Antibody Fv designs against a Sphingomonas acyl carrier protein

Target acyl carrier protein: MIARQWLEESTVSILGCDPAKVTDSAELERDLGADSLDFLEIFMTAEDHFKIEIADDELTSVKSFGQAVALIESKVAPE

Starting Fv: VH: EVQLVESGGGLVQPGGSLRLSCAASGFSVSTRIIHWVRQAPGKGLEWVASILLWVDETSYADSVKGRFTISADTSKNTAYLQMNSLRAEDTAVYYCARGMFGGGSGIRTFLGYWGQGTLVTVSS VL: DIQMTQSPSSLSASVGDRVTITCRASQSIDNILAWYQQKPGKAPKLLIYSASTLQSGVPSRFSGSRSGTDFTLTISSLQPEDFATYYCQQGYSAPYTFGQGTKVEIK

The two are predicted to dock like this:
């Protein structure tokens, strides 16, 4: 469970977008319609939920949902 | 661990200036809303100003607009409140706080983490 | 500006009592309402956000509820450490206004 499923549900909730469009290649801003505040909200709520710390330069390197999942997964401790 | 430590308070004459600092650790000041909230002696809480640096948004209470400026320096992970043209009614303990996003459209926020406060006394 | 009207201004209660404090917003703020506890000489502490969600580490005897623009903080069984001043705050839009506070005193 999963970071991907949680992040997908959170992204859909924050953006109000069609869940079917939340694919690994979909860009959060360009394709899913996130403005800069939406983008930040997605990652900061994930930071709080998973109890991880995301650096500014890590955020600026993420464009797609798949990249977002990979970033979050890289920081979540294995169960 | 999220921590905020205020400094820079003190005694100042009316019309004077003072800069408060809010040193943050455990999070980036650029990606979280930082608030200043004050409490006059024996009184309730009054929101003063907020900054969300990531989107270049600042806001101020009407009582301080034009006199106070909130800012942040990511290299020092510190937020500031520059207070000019101070008045006796600005006397208060000043707290900085880190916001939590409240969801929905716009900047919606709760004050999840607070510093210990720093006292500003404006007196002749 | 959104005004937050909090009542009562103070109350006296005994350990074990059920305590309720109310807060009314002057316009819709959805559920973007928080409750804070403050003890003398200390910074406020977030208890409840989003009207009914407990902050981590807050005892379950605290609860919050919403009916329209009316919000309630309830302490189900008052403990000695709960004697403090409580504030509501709307986080919906700047200026992020607080209620005037409710002082809970030992009877």
């Amino acid at each position: 469970m999963i970071a991907r499923q949680w992040l997908e549900e959170s992204t859909v909730s924050i953006l109000g977008c069609d869940p079917a469009k939340v694919t690994d290649s979909a860009e959060l801003e360009r394709d899913l319609g996130a403005d800069s505040l939406d983008f930040l909200e997605i990652f900061m709520t994930a930071e709080d939920h998973f109890k991880i710390e995301i650096a500014d330069d890590e955020l600026t390197s993420v464009k797609s949902f798949g990249q977002a999942v990979a970033l979050i997964e890289s920081k979540v401790a294995p169960e | 661990e999220v921590q905020l430590v205020e400094s820079g308070g003190g005694l100042v004459q009316p019309g004077g200036s003072l800069r408060l600092s809010c040193a943050a650790s455990g999070f980036s000041v650029s990606t979280r809303i930082i608030h200043w909230v004050r409490q006059a002696p024996g009184k309730g809480l009054e929101w003063v100003a907020s900054i969300l640096l990531w989107v270049d948004e600042t806001s101020y209470a009407d009582s301080v607009k034009g006199r106070f400026t909130i800012s942040a320096d990511t290299s020092k992970n510190t937020a500031y409140l520059q207070m000019n043209s101070l008045r006796a009614e600005d006397t208060a303990v000043y707290y900085c706080a880190r916001g939590m996003f409240g969801g929905g459209s716009g900047i919606r926020t709760f004050l999840g983490y607070w510093g210990q406060g720093t006292l500003v006394t404006v007196s002749s | 500006d959104i005004q937050m009207t909090q009542s009562p201004s103070s109350l006296s209660a005994s350990v074990g009592d059920r305590v309720t404090i109310t807060c009314r917003a002057s316009q819709s703020i959805d559920n973007i309402l928080a409750w804070y506890q403050q003890k003398p000489g200390k910074a406020p502490k977030l208890l409840i956000y989003s009207a009914s969600t407990l902050q981590s580490g807050v005892p379950s005897r605290f609860s919050g509820s919403r009916s329209g623009t009316d919000f309630t903080l309830t302490i189900s069984s008052l403990q000695p450490e709960d004697f403090a001043t409580y504030y509501c705050q709307q986080g919906y839009s700047a200026p992020y206004t607080f209620g005037q506070g409710t002082k809970v005193e030992i009877k």

The site was largely helical, with a hydrophobic patch at target Leu37, Leu40, Met44 and Leu59 bordered by acidic Glu41, Glu47, Asp48 and Asp56. The starting Fv met it through its heavy-chain CDR loops. Numbering runs sequentially along each chain, and all changes below are heavy-chain changes. Every structure and effect described here is a model prediction, untested by experiment.

The first design was p.Gly26Ser + p.Phe101Val, with the starting Fv as the parent. Heavy-chain Gly26 had grazed target Glu53, while Phe101 lay against target Leu40, Glu41 and Met44. The result was a large predicted loss. The model found no reliable pose, perhaps because valine was too small to cover the patch.

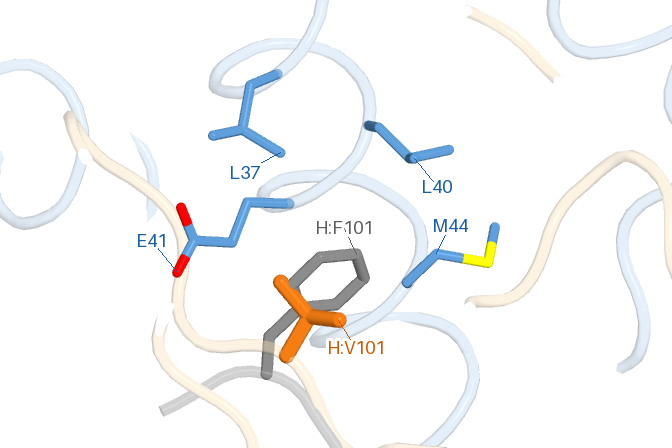
Heavy-chain p.Phe101Val on the parent's pose near target Leu40, Glu41 and Met44, with the old side chain gray, the new one orange and target residues blue. In every panel, a dashed line is a polar contact in that particular model; only those that persist from model to model count as bonds in the text.

In p.Ser28Gly + p.Phe101Gln, the same ring was replaced along with heavy-chain Ser28, which had hydrogen-bonded to target Asp56. This design was much less likely to bind, by the model, and its placement was uncertain. Polar glutamine probably suited the patch poorly, though the serine's removal may also have mattered.

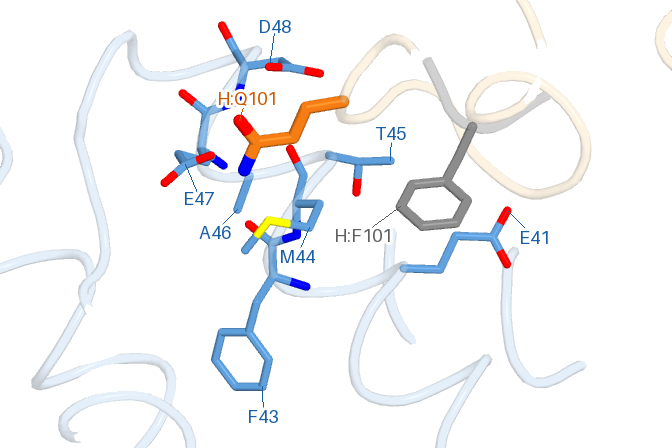
Heavy-chain p.Phe101Gln on the parent's pose near target Glu41 and Met44.

The pair p.Leu52Asp + p.Gly106Asp altered heavy-chain Leu52, which rested on target Leu40, and Gly106, which brushed target Leu37. A large predicted loss followed, with no trustworthy pose. Carboxylates were plausibly unwelcome beside leucines on an already acidic surface.

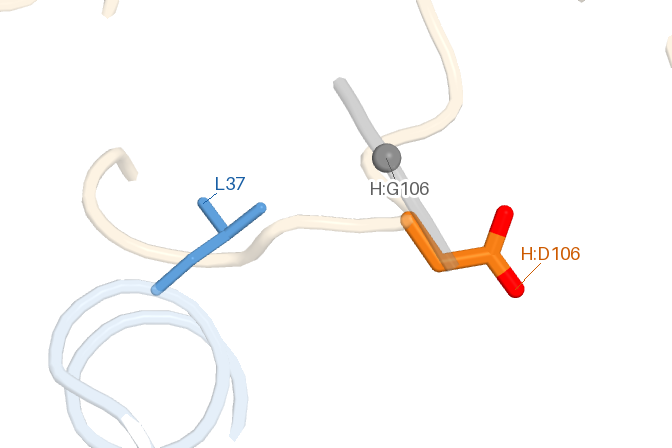
Heavy-chain p.Gly106Asp on the parent's pose beside target Leu37.

Next came p.Thr31Lys + p.Ile107Glu. Heavy-chain Thr31 had touched target Leu40 and Met44, and Ile107 had touched target Leu37. The model rated binding far less likely and could not place the Fv with confidence. Both changes put charge against hydrophobic residues, so either could have been responsible.

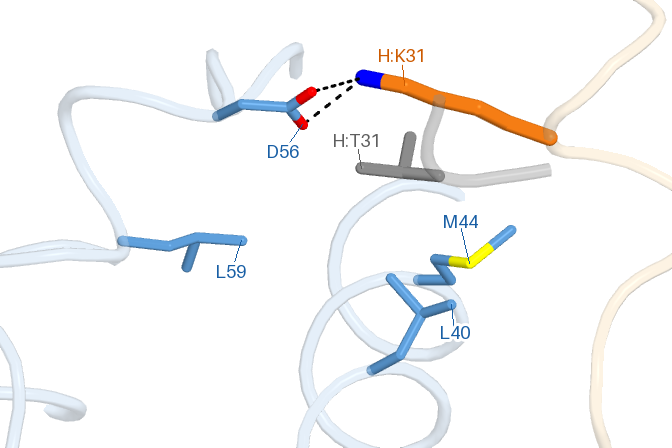
Heavy-chain p.Thr31Lys near target Leu40, Met44 and Asp56.

The design p.Thr31Lys + p.Gly103Phe again replaced the threonine, together with heavy-chain Gly103, which lightly touched target Glu41. It brought a large predicted loss and no settled pose. The shared lysine was a suspect, but a ring might also have crowded the CDR-H3 loop.

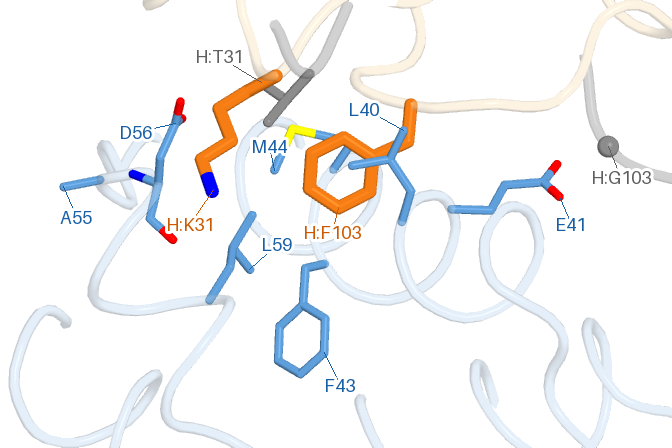
Heavy-chain p.Thr31Lys + p.Gly103Phe on the parent's pose near target Leu40, Glu41 and Met44.

With p.Gly26Lys + p.Thr31Leu, the changes fell on the heavy-chain glycine near target Glu53 and the threonine on target Leu40 and Met44. This was a predicted gain, and the design became the parent. Heavy-chain Leu31 kept those contacts and reached target Asp56 and Leu59, while heavy-chain Arg32 gained a hydrogen bond to the target's Met44 backbone. Lys26 only grazed the target, so fuller hydrophobic packing by leucine seemed the likelier cause.

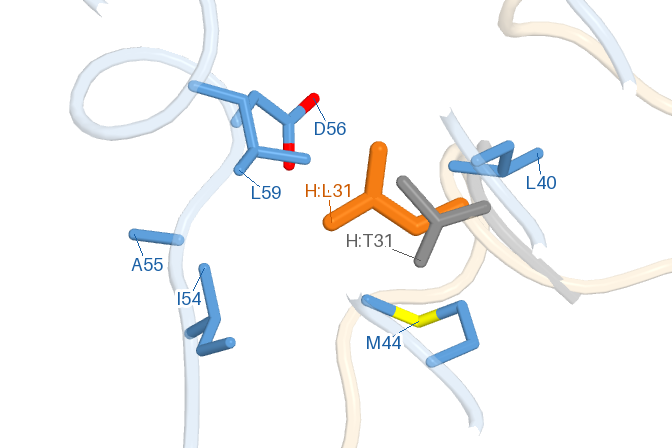
Heavy-chain p.Thr31Leu among target Leu40, Met44, Asp56 and Leu59.

Those two positions changed again in p.Lys26Gly + p.Leu31Lys, which removed the light touch on target Glu53 and the leucine spanning the patch. The design was less likely to bind, by the model. Heavy-chain Lys31 formed a salt bridge with target Asp56 but missed target Leu59, and the Arg32 backbone bond disappeared. The charge pair apparently did not repay the loss of leucine.

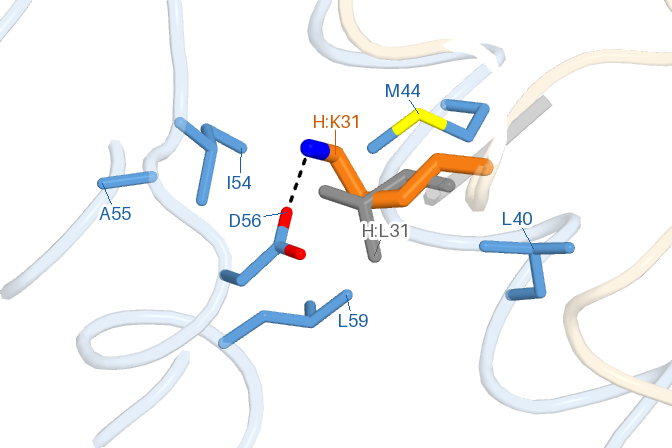
Heavy-chain p.Leu31Lys near target Met44, Asp56 and Leu59.

The changes p.Leu52Ile + p.Gly106Ala modestly reshaped the heavy-chain residues facing target Leu40 and Leu37, respectively. The predicted loss was large, and no dependable pose emerged. Contacts did not explain it, though the loop may have needed glycine's flexibility at 106.

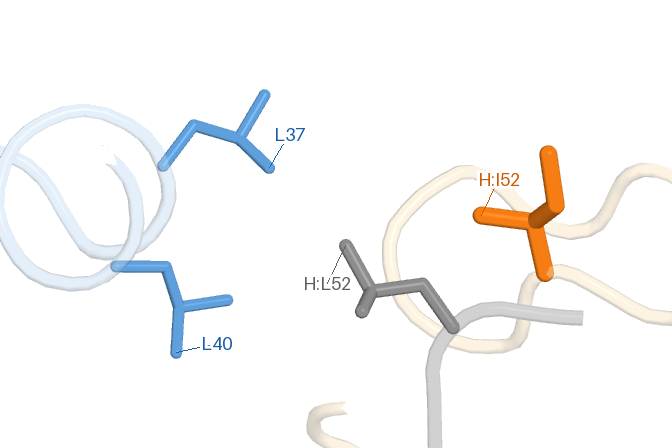
Heavy-chain p.Leu52Ile near target Leu37 and Leu40.

In p.Ser30Tyr + p.Phe101Glu, heavy-chain Ser30 had been hydrogen-bonded to target Asp56, and Phe101 had covered target Leu40, Glu41 and Met44. Binding became much less likely, by the model, with the pose unresolved. Glutamate would probably have been repelled by target Glu41, although the tyrosine's share was unknown.

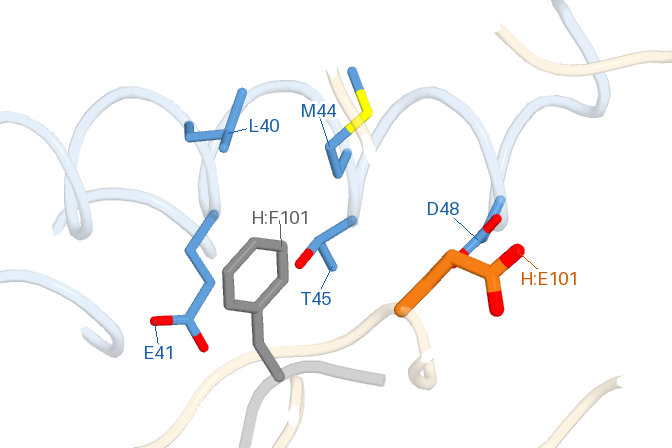
Heavy-chain p.Phe101Glu on the parent's pose near target Leu40, Glu41 and Met44.

Then came p.Ser28His + p.Ile107Gly. In the parent, heavy-chain Ser28 only skimmed target Ile54 and Asp56, while Ile107 leaned on target Leu37. The model gave a predicted gain, making this the new parent. His28 hydrogen-bonded to target Glu53 and lay against it and Ala55. Gly107 made no steady contact, and heavy-chain Trp54 left target Leu59. Histidine's reach or a freer loop could each have helped.

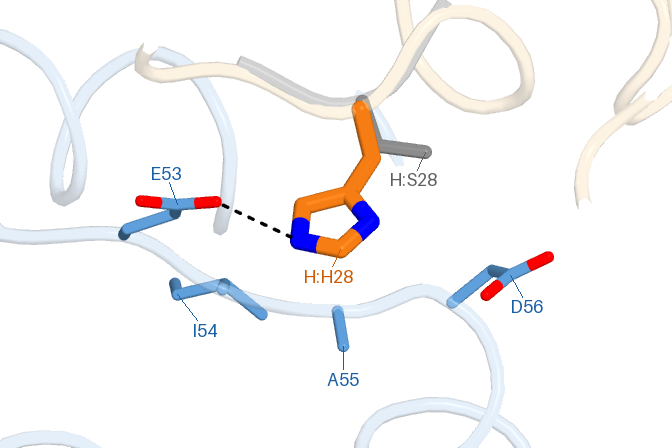
Heavy-chain p.Ser28His beside target Glu53 and Ala55.

The pair p.Lys26Gly + p.Ser105Gly replaced the heavy-chain lysine that grazed target Glu53 and a serine with no steady contact. Predicted binding was essentially unchanged, so the parent stayed. The Gly105 backbone bonded to target Glu41, heavy-chain Leu31 reached target Ala55, and heavy-chain Trp54 bonded to the target's Ser36 backbone and regained Leu59. These added contacts brought no net benefit, possibly because losing the lysine near an acidic surface offset them.

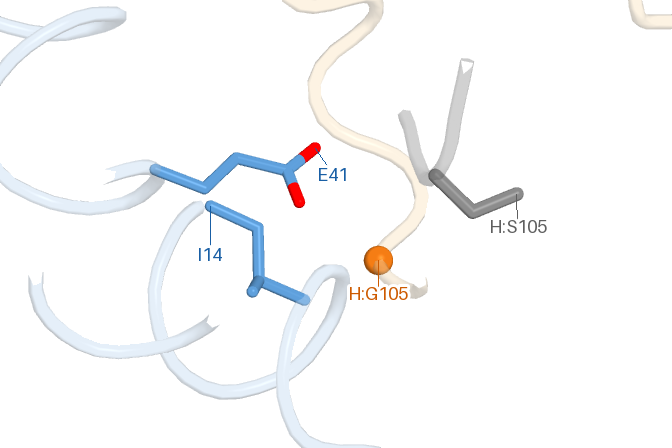
Heavy-chain p.Ser105Gly near target Ile14 and Glu41, with the parent laid onto the new pose.

The design p.Phe27Asp + p.Arg32Tyr replaced heavy-chain Phe27, which brushed target Glu47 and Glu53, and Arg32, which held target Met44 and formed salt bridges with Glu47 and Asp48. A large predicted loss resulted, without a credible pose. Removing a positive charge and adding a negative one probably both worked against this acidic edge.

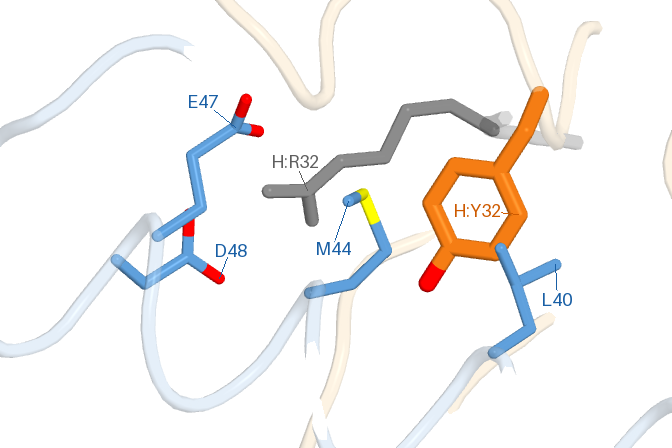
Heavy-chain p.Arg32Tyr on the parent's pose near target Met44, Glu47 and Asp48.

In p.Leu31Lys + p.Met100Gln, heavy-chain Leu31 had spanned target Leu40, Met44, Asp56 and Leu59, whereas Met100 had no steady contact. This was far less likely to bind, by the model. Lys31 kept the hydrophobic contacts, paired with target Asp56 and bonded to the target's Ile54 backbone, while Gln100 stayed clear. Heavy-chain Trp54 exchanged target Phe39 for Leu59. The contacts did not account for so large a drop; burying lysine's charge or disturbing the loop at 100 might have.

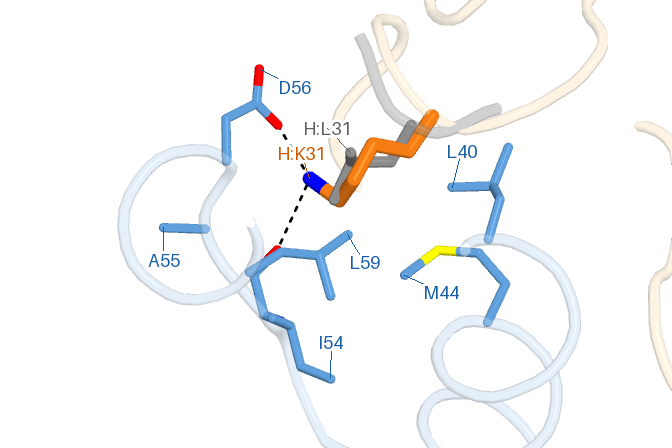
Heavy-chain p.Leu31Lys near target Leu40, Met44, Ile54 and Asp56.

The changes p.Ile33Tyr + p.Ser105Gly involved two heavy-chain residues with no steady hold on the target. The design was more likely to bind, by the model, and became the parent. Tyr33 just reached target Leu37, which heavy-chain Val55 left. Gly105 again bonded to target Glu41, heavy-chain Leu31 reached target Ala55, and heavy-chain Trp54 rested on target Ser36 and bonded to its backbone. Since Gly105 had earlier appeared without a gain, the tyrosine or the retained Lys26 probably contributed.

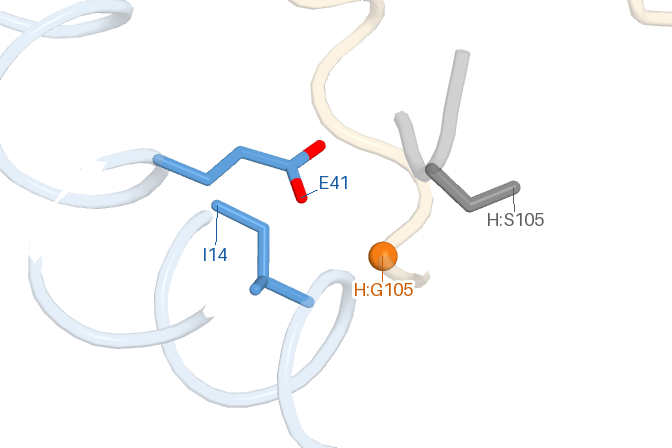
Heavy-chain p.Ser105Gly near target Ile14 and Glu41, with the earlier parent laid onto the new pose.

With p.Leu52Ile + p.Gly105Leu, the changes fell on the heavy-chain leucine against target Leu40 and the glycine bonded to target Glu41. The outcome was a predicted loss. Ile52 still touched target Leu40, but Leu105 made no steady contact, and the recent contacts with target Ser36 and Ala55 vanished. Bulk at 105 probably kept the loop from settling against the glutamate.

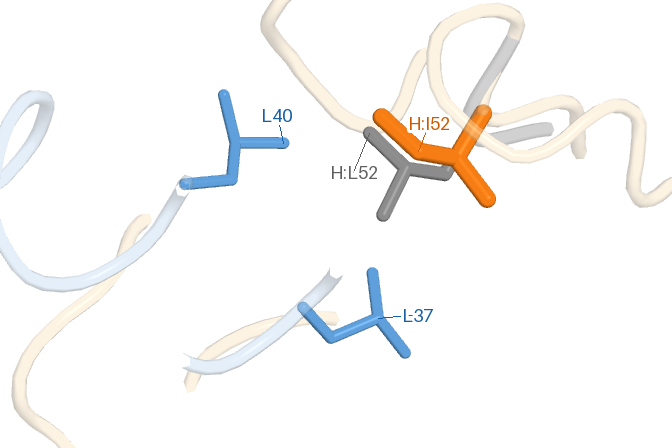
Heavy-chain p.Leu52Ile beside target Leu37 and Leu40.

Next, p.Leu52Asn + p.Gly106Ala replaced that same leucine and heavy-chain Gly106, by then lightly touching target Leu37, Asp38 and Glu41. The model showed a large predicted loss and no reliable placement. Asparagine was a poor hydrophobic partner, but every design altering Gly106 had lost its pose, whereas one with Ile52 had kept it, which cast suspicion on the alanine.

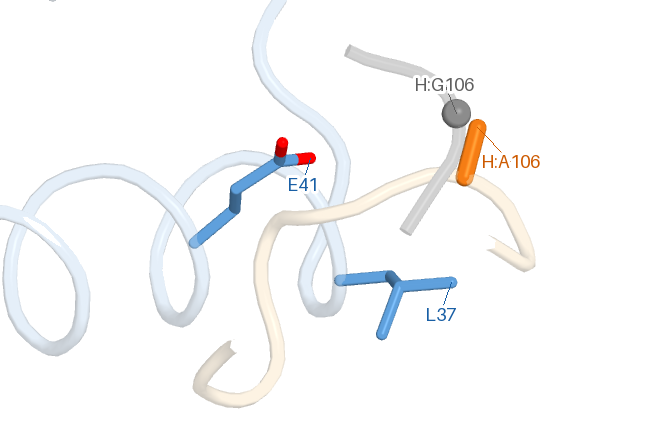
Heavy-chain p.Gly106Ala on the parent's pose near target Leu37 and Glu41.

In p.Arg98Lys + p.Gly107Ile, heavy-chain Arg98 had formed a salt bridge with target Asp48, and the Gly107 backbone had come to bond with target Glu41. Binding was less likely, by the model. Lys98 barely reached the aspartate, Ile107 made no steady contact, and heavy-chain Trp54 and Phe101 lost target Ser36 and Leu37, respectively. Lysine's shorter reach and a stiffer loop were both plausible causes.

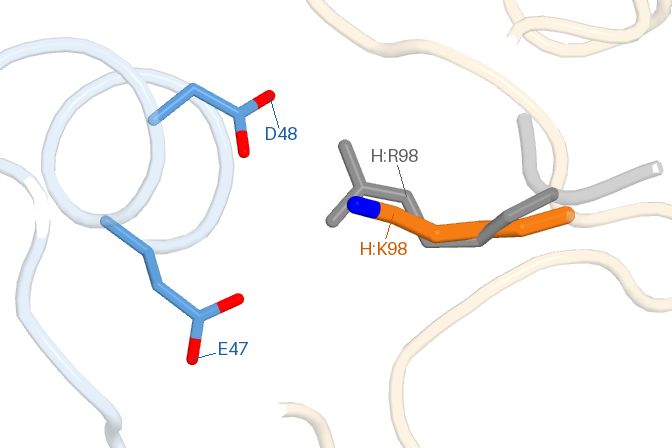
Heavy-chain p.Arg98Lys near target Glu47 and Asp48.

The pair p.Leu31Phe + p.Phe101Trp enlarged two heavy-chain residues that shared target Leu40 and Met44. It produced a large predicted loss. Phe31 kept leucine's contacts, but Trp101 missed target Leu37, heavy-chain Arg32 lost its backbone bond, and heavy-chain Trp54 left target Ser36. The larger rings may have propped the surfaces apart.

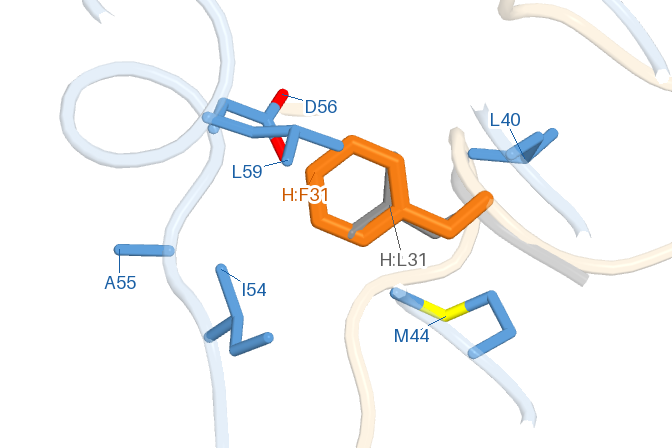
Heavy-chain p.Leu31Phe among target Leu40, Met44, Ala55 and Leu59.

The best design overall carried heavy-chain p.Gly26Lys + p.Ser28His + p.Thr31Leu + p.Ile33Tyr + p.Ser105Gly + p.Ile107Gly, with the light-chain sequence unchanged. It showed a large predicted gain over the start, with a confidently modelled interface.

Final Fv: VH: EVQLVESGGGLVQPGGSLRLSCAASKFHVSLRYIHWVRQAPGKGLEWVASILLWVDETSYADSVKGRFTISADTSKNTAYLQMNSLRAEDTAVYYCARGMFGGGGGGRTFLGYWGQGTLVTVSS VL: DIQMTQSPSSLSASVGDRVTITCRASQSIDNILAWYQQKPGKAPKLLIYSASTLQSGVPSRFSGSRSGTDFTLTISSLQPEDFATYYCQQGYSAPYTFGQGTKVEIK

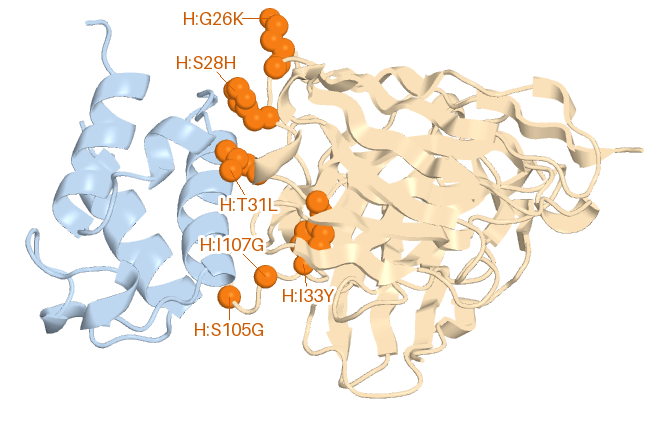
The final complex, with the target pale blue, the Fv pale orange and side chains differing from the start as orange spheres.

The predictions favored a snug hydrophobic center, with heavy-chain Leu31, Leu52, Trp54 and Phe101 covering the patch around target Leu40 and Met44. At the rim they favored heavy-chain Arg32 against target Glu47 and Asp48, Arg98 against Asp48, Ser30 bonded to Asp56, and His28 reaching Glu53. They also favored heavy-chain glycines from 103 to 107, which let the backbone at 103, 104, 105 and 107 bond to target Glu41. The model disfavored designs with added acidic residues, lysine at 31, smaller or polar residues at 101, larger rings at 31 and 101 together, or side chains replacing those glycines. Because changes came in pairs, these preferences remained inferences about each position.